Changing a minibinder against a putative acetyltransferase

The target is a putative acetyltransferase from Betaproteobacteria, or possibly one domain of it. The site is a largely helical stretch near its N-terminus, with neighbouring loops, where acidic and nonpolar side chains mix.

Target sequence: MSIAFETPDQHDVHMLIAELDTYLLERYPPEAVYALNIQELLQPNIQFAVARNDDGAVVGCCAVVLTPDYAEIKRMYVRPAARGTGMGRQLMGALEQTARSAGCPQMVLETGPEQPEALALYERHGFERCGPYGDYPDDPHSVFMRKALN

Starting binder, 94 residues: EDDEERALRRRLRRLIAALYRRLRRLLARRIRRKRHGGPGSRTARRALRYVERAYRRYAHSDDIYALAELFQYLRRFFHRFRRHNGGFSFRFRQ

Predicted complex (target, then binder):
Amino acid sequence: MSIAFETPDQHDVHMLIAELDTYLLERYPPEAVYALNIQELLQPNIQFAVARNDDGAVVGCCAVVLTPDYAEIKRMYVRPAARGTGMGRQLMGALEQTARSAGCPQMVLETGPEQPEALALYERHGFERCGPYGDYPDDPHSVFMRKALN
Amino acid sequence: EDDEERALRRRLRRLIAALYRRLRRLLARRIRRKRHGGPGSRTARRALRYVERAYRRYAHSDDIYALAELFQYLRRFFHRFRRHNGGFSFRFRQ
């Protein structure tokens, strides 16, 4: 099992992102899903991490959007079959290291209220709930979290 | 062809069809409210043409990339017009 920073423009990543989008849109209205597509993930201030199992298959991903004010976690997903192996924790660690190296003062994220496993992962990683950041509205379908990196 | 990919395509097609029907109804309502073809009606008519063309071209594709792109494309129109249609409250979202 390995984590590496890779281009999101790969067949298996497109499949993974489509799987994530389908999952979200079965649970949340379209206007409440704040998703980056593959083209947007290619922007130079975005680092994209890919998790691979021992067979080299893509089983998870996450992105960090680096800004002077914060590092935003986007597109966090681990396939169900790969959950419970510590892969989410490893992805978070890789992204935090990147944010610290870039000098970001904090990490932030937005997720849905009906994501108990993700919320638990973020809380164990030191995130705490906060209000909206950036251009996000105060949306009842959104839970915002923050972690200081000082 | 992977059974998991085939299942994902079926799910995407169902979601795309549902979103398309909702978006068409929203745009048609916007067009009717501007009977004299004002700027809002012209914008909604253009959006409807784009939405219908994209759906017709890609909704039955066997290419999962095309389906995912179509879904994101339609979602952007829906998000744009839902916000501007203030009375579009959260119908049946419970």

All structures and effects on binding described here are computed predictions, not laboratory measurements.

Q: The starting design has no reliably modelled position on the target, so its contacts are unknown. What do A18R and L19M, both in its first helix, do?

A: Computed binding goes up, and this becomes the running best. Binder M19 rests against target P30, while binder R18 finds no lasting partner. Covering the proline ring may help, but the round does not separate the changes.

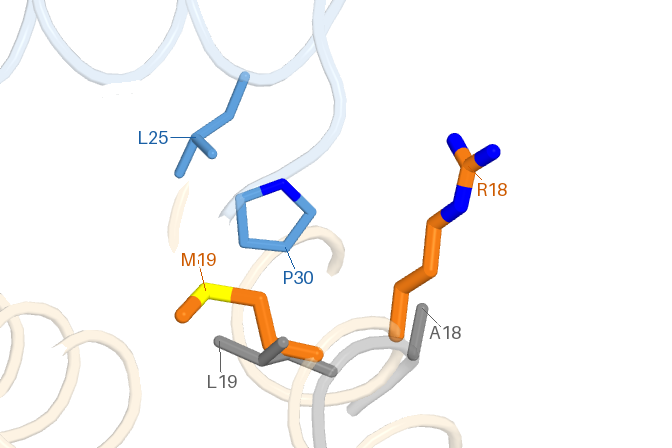
Binder changes L19M and A18R near target L25 and P30, with old side chains gray, new ones orange and target residues blue. Only one of the repeated predictions is pictured each time, with dashes for its possible hydrogen bonds; a bond that most other predictions lack is treated as absent in the text.

Q: Binder E4, in the first helix, forms a salt bridge with target R79. What follows from E4T?

A: Predicted binding is essentially unchanged, and the running best stays. The threonine only grazes target E19. Elsewhere, binder F90 meets target E31 and binder H79 leaves target Y34. The salt bridge appears dispensable.

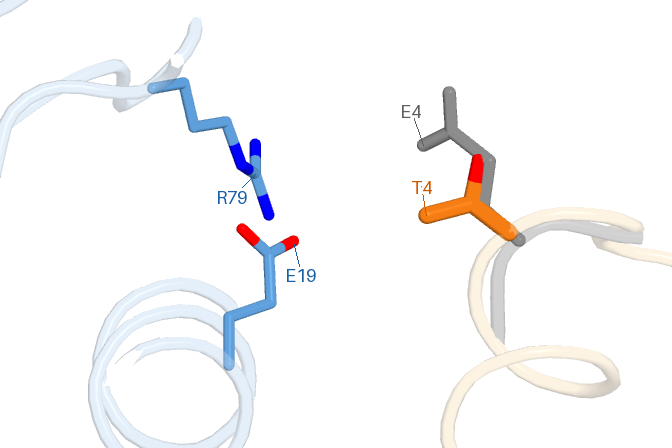
Binder change E4T, with target E19 and R79.

Q: Binder M19 lies against target P30, and binder Q94, in a loop, has no stable contact. How do M19Y and Q94F fare?

A: The design is predicted to bind worse and is dropped. It can no longer be placed reliably. Tyrosine may fit the proline less well than flexible methionine, though Q94F could also be responsible.

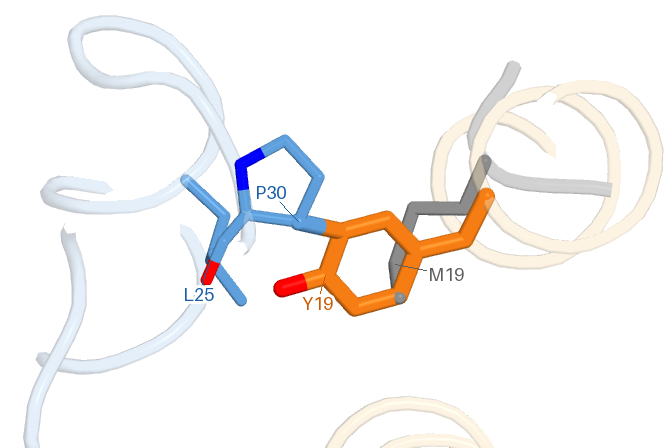
Binder change M19Y, with target L25 and P30.

Q: Binder L15, in the first helix, touches target T22, L25 and E26. What does L15I do?

A: Predicted binding is improved, and I15 joins the running best. Isoleucine touches the same residues, so the contacts alone do not explain the gain. Branching closer to the backbone may fit this surface more snugly.

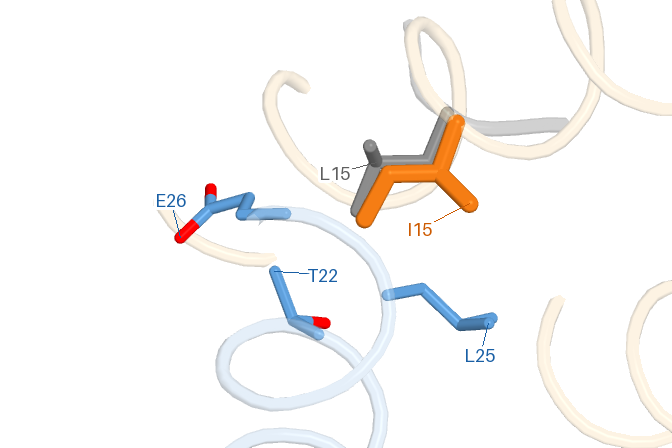
Binder change L15I, with target T22, L25 and E26.

Q: In the first helix, binder L8 sits against target M15, A18, E19 and T22, while binder L12 brushes target T22. What happens with L8H and L12T?

A: Computed binding goes down sharply, and neither change is kept. No dependable arrangement of the complex emerges. Replacing both leucines with more polar residues probably weakens the helix's nonpolar face.

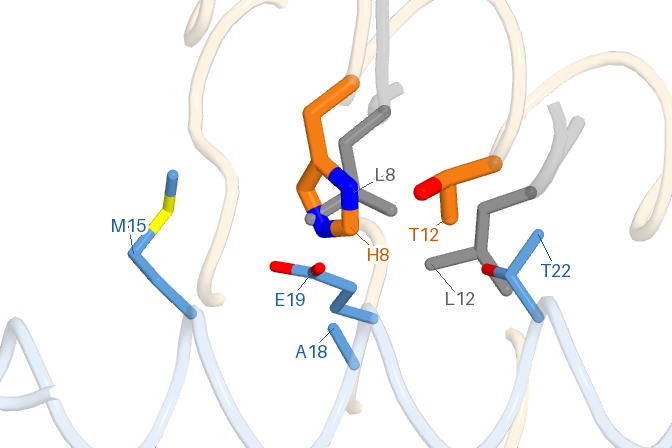
Binder changes L8H and L12T, with target M15, A18, E19 and T22.

Q: Binder L8 covers that same patch, and binder R22, farther along the helix, forms a salt bridge with target E31. What about L8T with R22K?

A: The calculation disfavors the pair, so the running best stands. Lysine keeps the bridge, but threonine misses target T22. The binder shifts, losing links from its R11 to target E26 and its Q72 to target D21, and bringing its E5 near the like-charged target D12. The smaller residue at position 8 is a plausible, unproven cause.

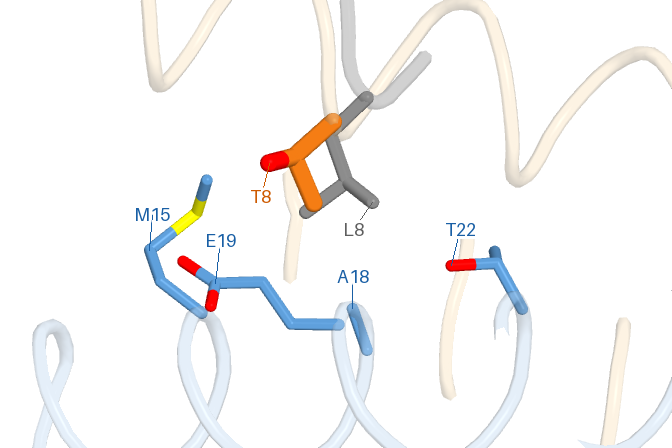
Binder change L8T, with target M15, A18, E19 and T22.

Q: In the third helix, binder Y65 hydrogen-bonds to target H11 and lies against it and H14. Binder H79 hydrogen-bonds to the target V33 backbone and touches target Y34. How do Y65L and H79A fare?

A: Predicted binding is reduced, and both are discarded. Leucine retains only target H14, and alanine has no lasting contact, although binder R82 now reaches target Y34. Either lost hydrogen bond could matter.

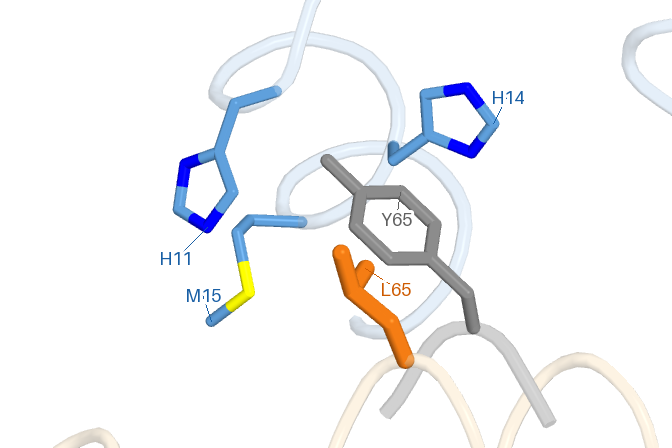
Binder change Y65L, with target H11, H14 and M15.

Q: Binder E5, in the first helix, touches target M15. Binder R82, in the third, touches target E31 and forms a salt bridge with target D139. What do E5F and R82K do?

A: Computed binding stays about level, and neither is adopted. Phenylalanine still meets target M15, lysine has no steady partner, and binder E4 approaches the like-charged target E19. The arginine's contacts may matter little, or the changes may offset each other.

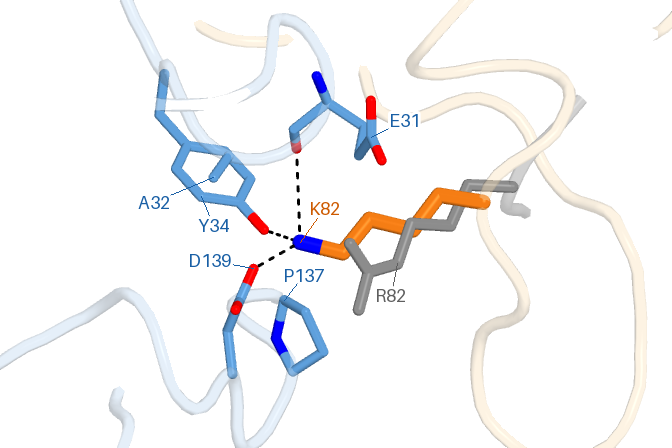
Binder change R82K, with target E31, Y34 and D139.

Q: Binder H79 engages the target V33 backbone and Y34. What does H79A do alone?

A: This design is predicted to bind worse, so histidine stays. Alanine makes no stable contact, and the binder moves. Histidine probably helps fix the third helix against the target loop, which a methyl group can neither reach nor hydrogen-bond to.

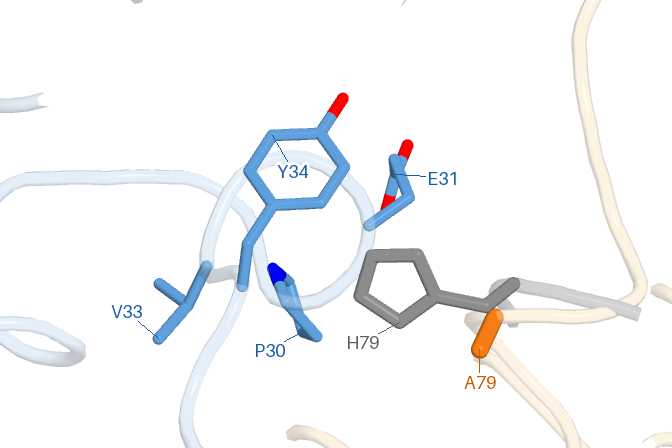
Binder change H79A, with target P30, E31, V33 and Y34.

Q: Binder L8 rests on target M15, A18, E19 and T22, and binder H79 on target V33 and Y34. What follows from L8M with H79R?

A: The pair is strongly disfavored by the calculation and is not kept. The binder has no trustworthy placement. Both replacements are longer and more flexible and may fit poorly, but this round cannot divide the blame.

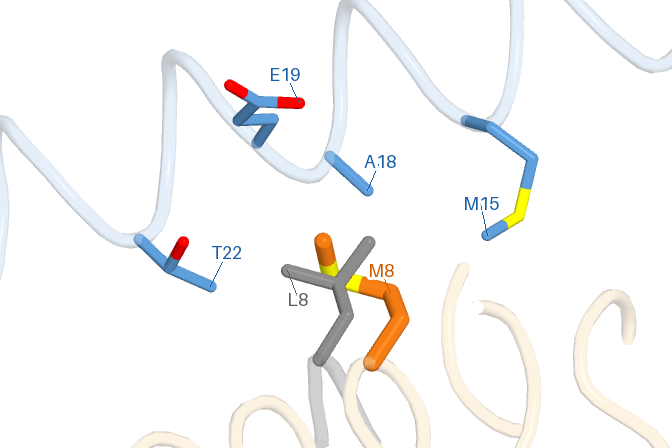
Binder change L8M, with target M15, A18, E19 and T22.

Q: Binder E5 lies against target M15. What does E5I do?

A: Computed binding goes down, and E5 remains. Isoleucine still touches target M15, but the binder shifts: its R75 loses a hydrogen bond to the target V33 backbone and its H79 leaves target Y34, while its Y65 gains a bond to the target H11 backbone. Since phenylalanine is tolerated alongside R82K, the trouble may be isoleucine's shape more than the lost charge.

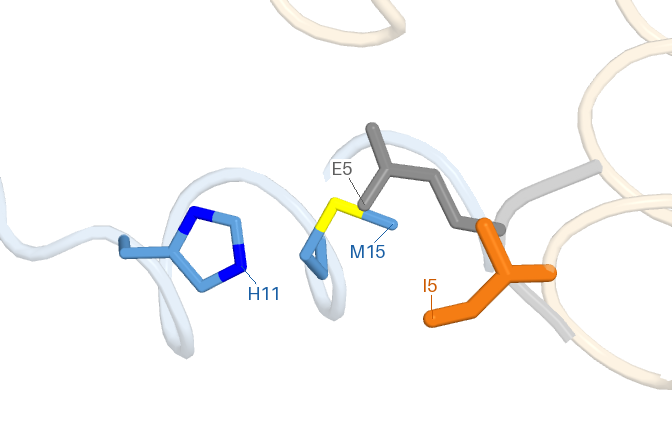
Binder change E5I, with target H11 and M15.

Q: Binder L8 contacts target M15, A18, E19 and T22. How does L8H fare by itself?

A: Predicted binding is greatly reduced, and the change is rejected. Again no reliable complex emerges, so L8H is damaging even without L12T. A flat, polar ring seems a poor substitute for leucine on this patch.

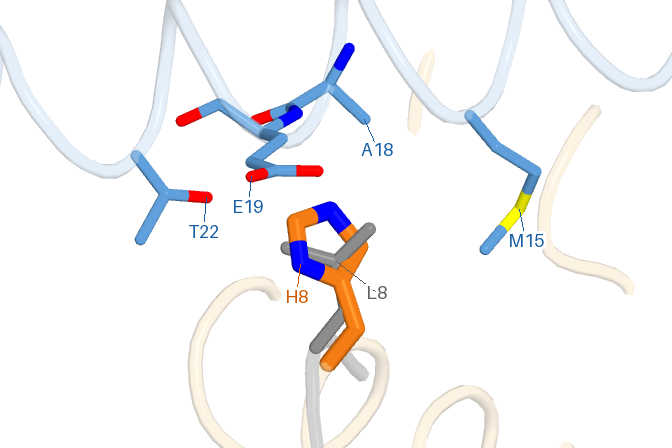
Binder change L8H, with target M15, A18, E19 and T22.

Q: Binder E4 pairs with target R79, and binder I64, in the third helix, touches target M15. What about E4K with I64Y?

A: The design is predicted to bind far worse and is set aside. Lysine has no lasting partner. Tyrosine touches target H14, M15 and A18 and hydrogen-bonds to the H14 backbone, but binder R75 loses its bond to target V33. Given the neutral E4T, the missing salt bridge is unlikely to be the whole explanation. Lysine may repel target R79, or tyrosine may crowd the interface.

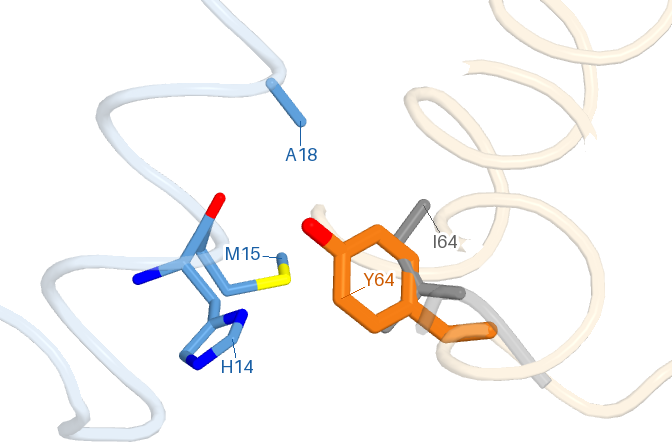
Binder change I64Y, with target H14, M15 and A18.

Q: Binder L8 spans target M15, A18, E19 and T22. What does L8M do alone?

A: Computed binding goes down steeply, so leucine is retained. Methionine touches only target A18 and E19, and the binder is displaced. With the histidine and threonine results, this suggests that the patch needs leucine's size and shape as well as its nonpolar character.

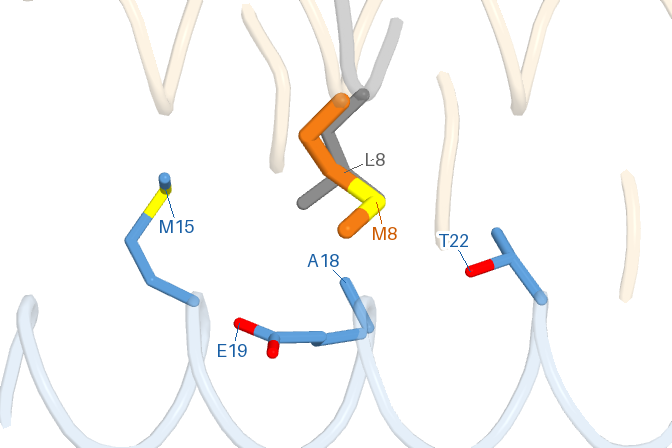
Binder change L8M, with target M15, A18, E19 and T22.

Q: Binder R11, in the first helix, touches target T22 and forms a salt bridge with target E26. What follows from R11A?

A: Predicted binding is reduced, and the running best keeps arginine. Alanine still meets target T22 but cannot pair with the glutamate, so this salt bridge probably contributes.

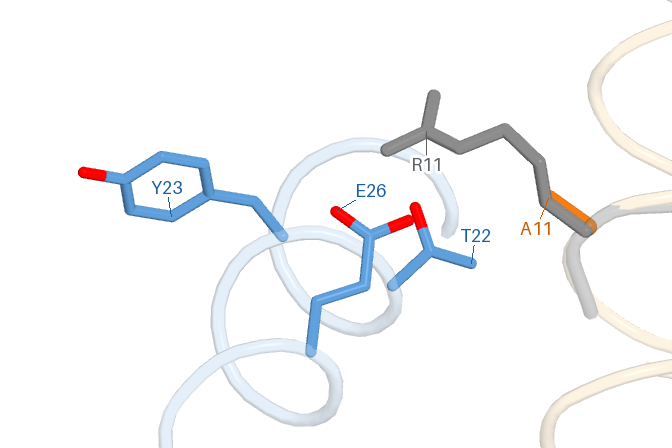
Binder change R11A, with target T22, Y23 and E26.

Q: Binder A68, in the third helix, has no consistent contact with the target. What does A68H do?

A: The design is predicted to bind better and becomes the running best. Histidine lies against target I17 and A18 and hydrogen-bonds to target D21. Binder H79 also gains a bond to the target P30 backbone. The ring seems to fill unused space while offering the aspartate a partner.

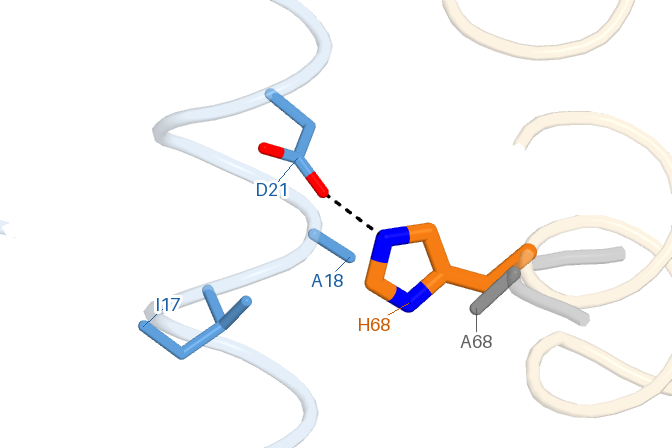
Binder change A68H, with target I17, A18 and D21.

Q: Binder R11 engages target T22 and E26, and binder H68 engages target I17, A18 and D21. How do R11T and H68N fare?

A: The calculation strongly disfavors them, and neither is carried forward. Threonine keeps target T22 but loses the salt bridge, while asparagine merely skims target H14 and A18. Binder Y65 also loses its hydrogen bond to target H11. Both shorter side chains probably fall short of their acidic partners, though their separate costs are unknown.

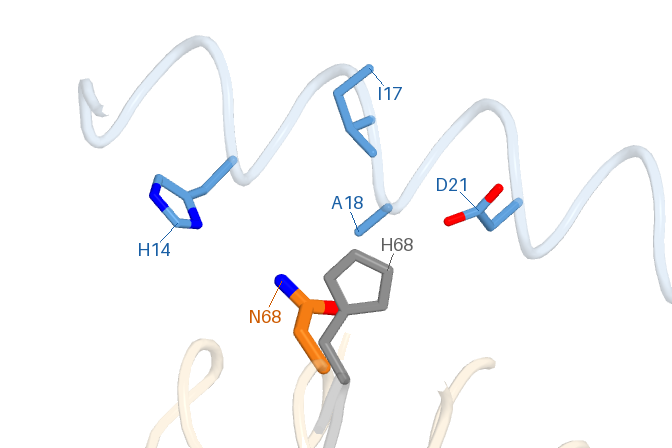
Binder change H68N, with target H14, I17, A18 and D21.

Q: In the third helix, binder F78 touches target P30 and E31, and binder R82 now touches only target E31. What do F78I and R82V do?

A: Computed binding goes up, and both enter the running best. Isoleucine rests on target P30 and valine on target E31. Binder R11 gains a hydrogen bond to target T22, and binder L12 and F71 settle against that threonine, while binder Q72 leaves target N37. Smaller side chains may let the helices seat more closely, but neither change can be credited alone.

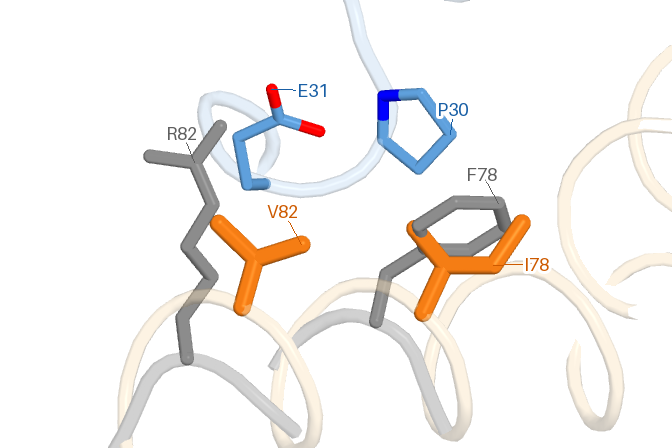
Binder changes F78I and R82V, with target P30 and E31.

The best design overall carries L15I, A18R, L19M, A68H, F78I and R82V. It is predicted to bind far better than the start, with a confidently modelled interface.

Final sequence: EDDEERALRRRLRRIIARMYRRLRRLLARRIRRKRHGGPGSRTARRALRYVERAYRRYAHSDDIYALHELFQYLRRFIHRFVRHNGGFSFRFRQ

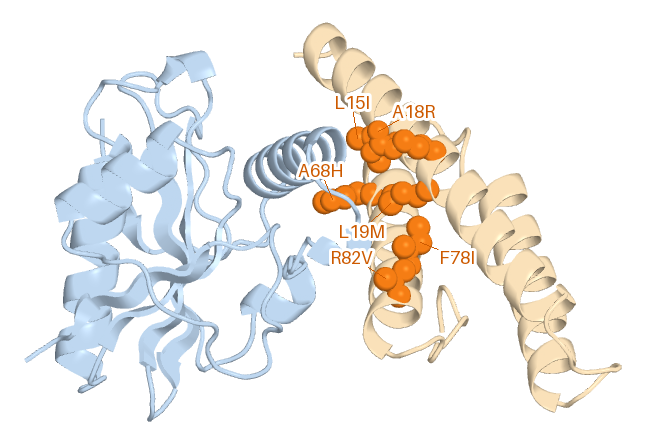
The whole final complex, with the target pale blue, the binder pale orange and side chains that differ from the start as orange spheres.

Against this target, the predictions favor two helices that combine closely fitting nonpolar side chains with partners for the site's acids and loop backbone. On the binder's first helix, they favor leucine at 8 against target M15, A18 and E19, arginine at 11 for target E26, and isoleucine at 15 against target T22, L25 and E26. Methionine at 19 covers target P30, though its gain is seen only together with binder R18, which in the final model hydrogen-bonds to the target L25 backbone.

On the third helix, they favor histidine at 68 for target D21, histidine at 79 for the target backbone at P30, E31 and V33, and, as a pair, compact nonpolar residues at 78 and 82. Binder F71, Q72, R75, R76 and R83 also line the modelled interface, but no round tests them.

The predictions argue against histidine or methionine at binder position 8, isoleucine at 5, and alanine at 11 or 79. Changes such as L8T, M19Y, I64Y, Y65L and H68N are suspect, but appear only in disfavored pairs. A contact alone does not establish value: computed binding falls without the salt bridge from binder R11, yet holds when E4T removes another.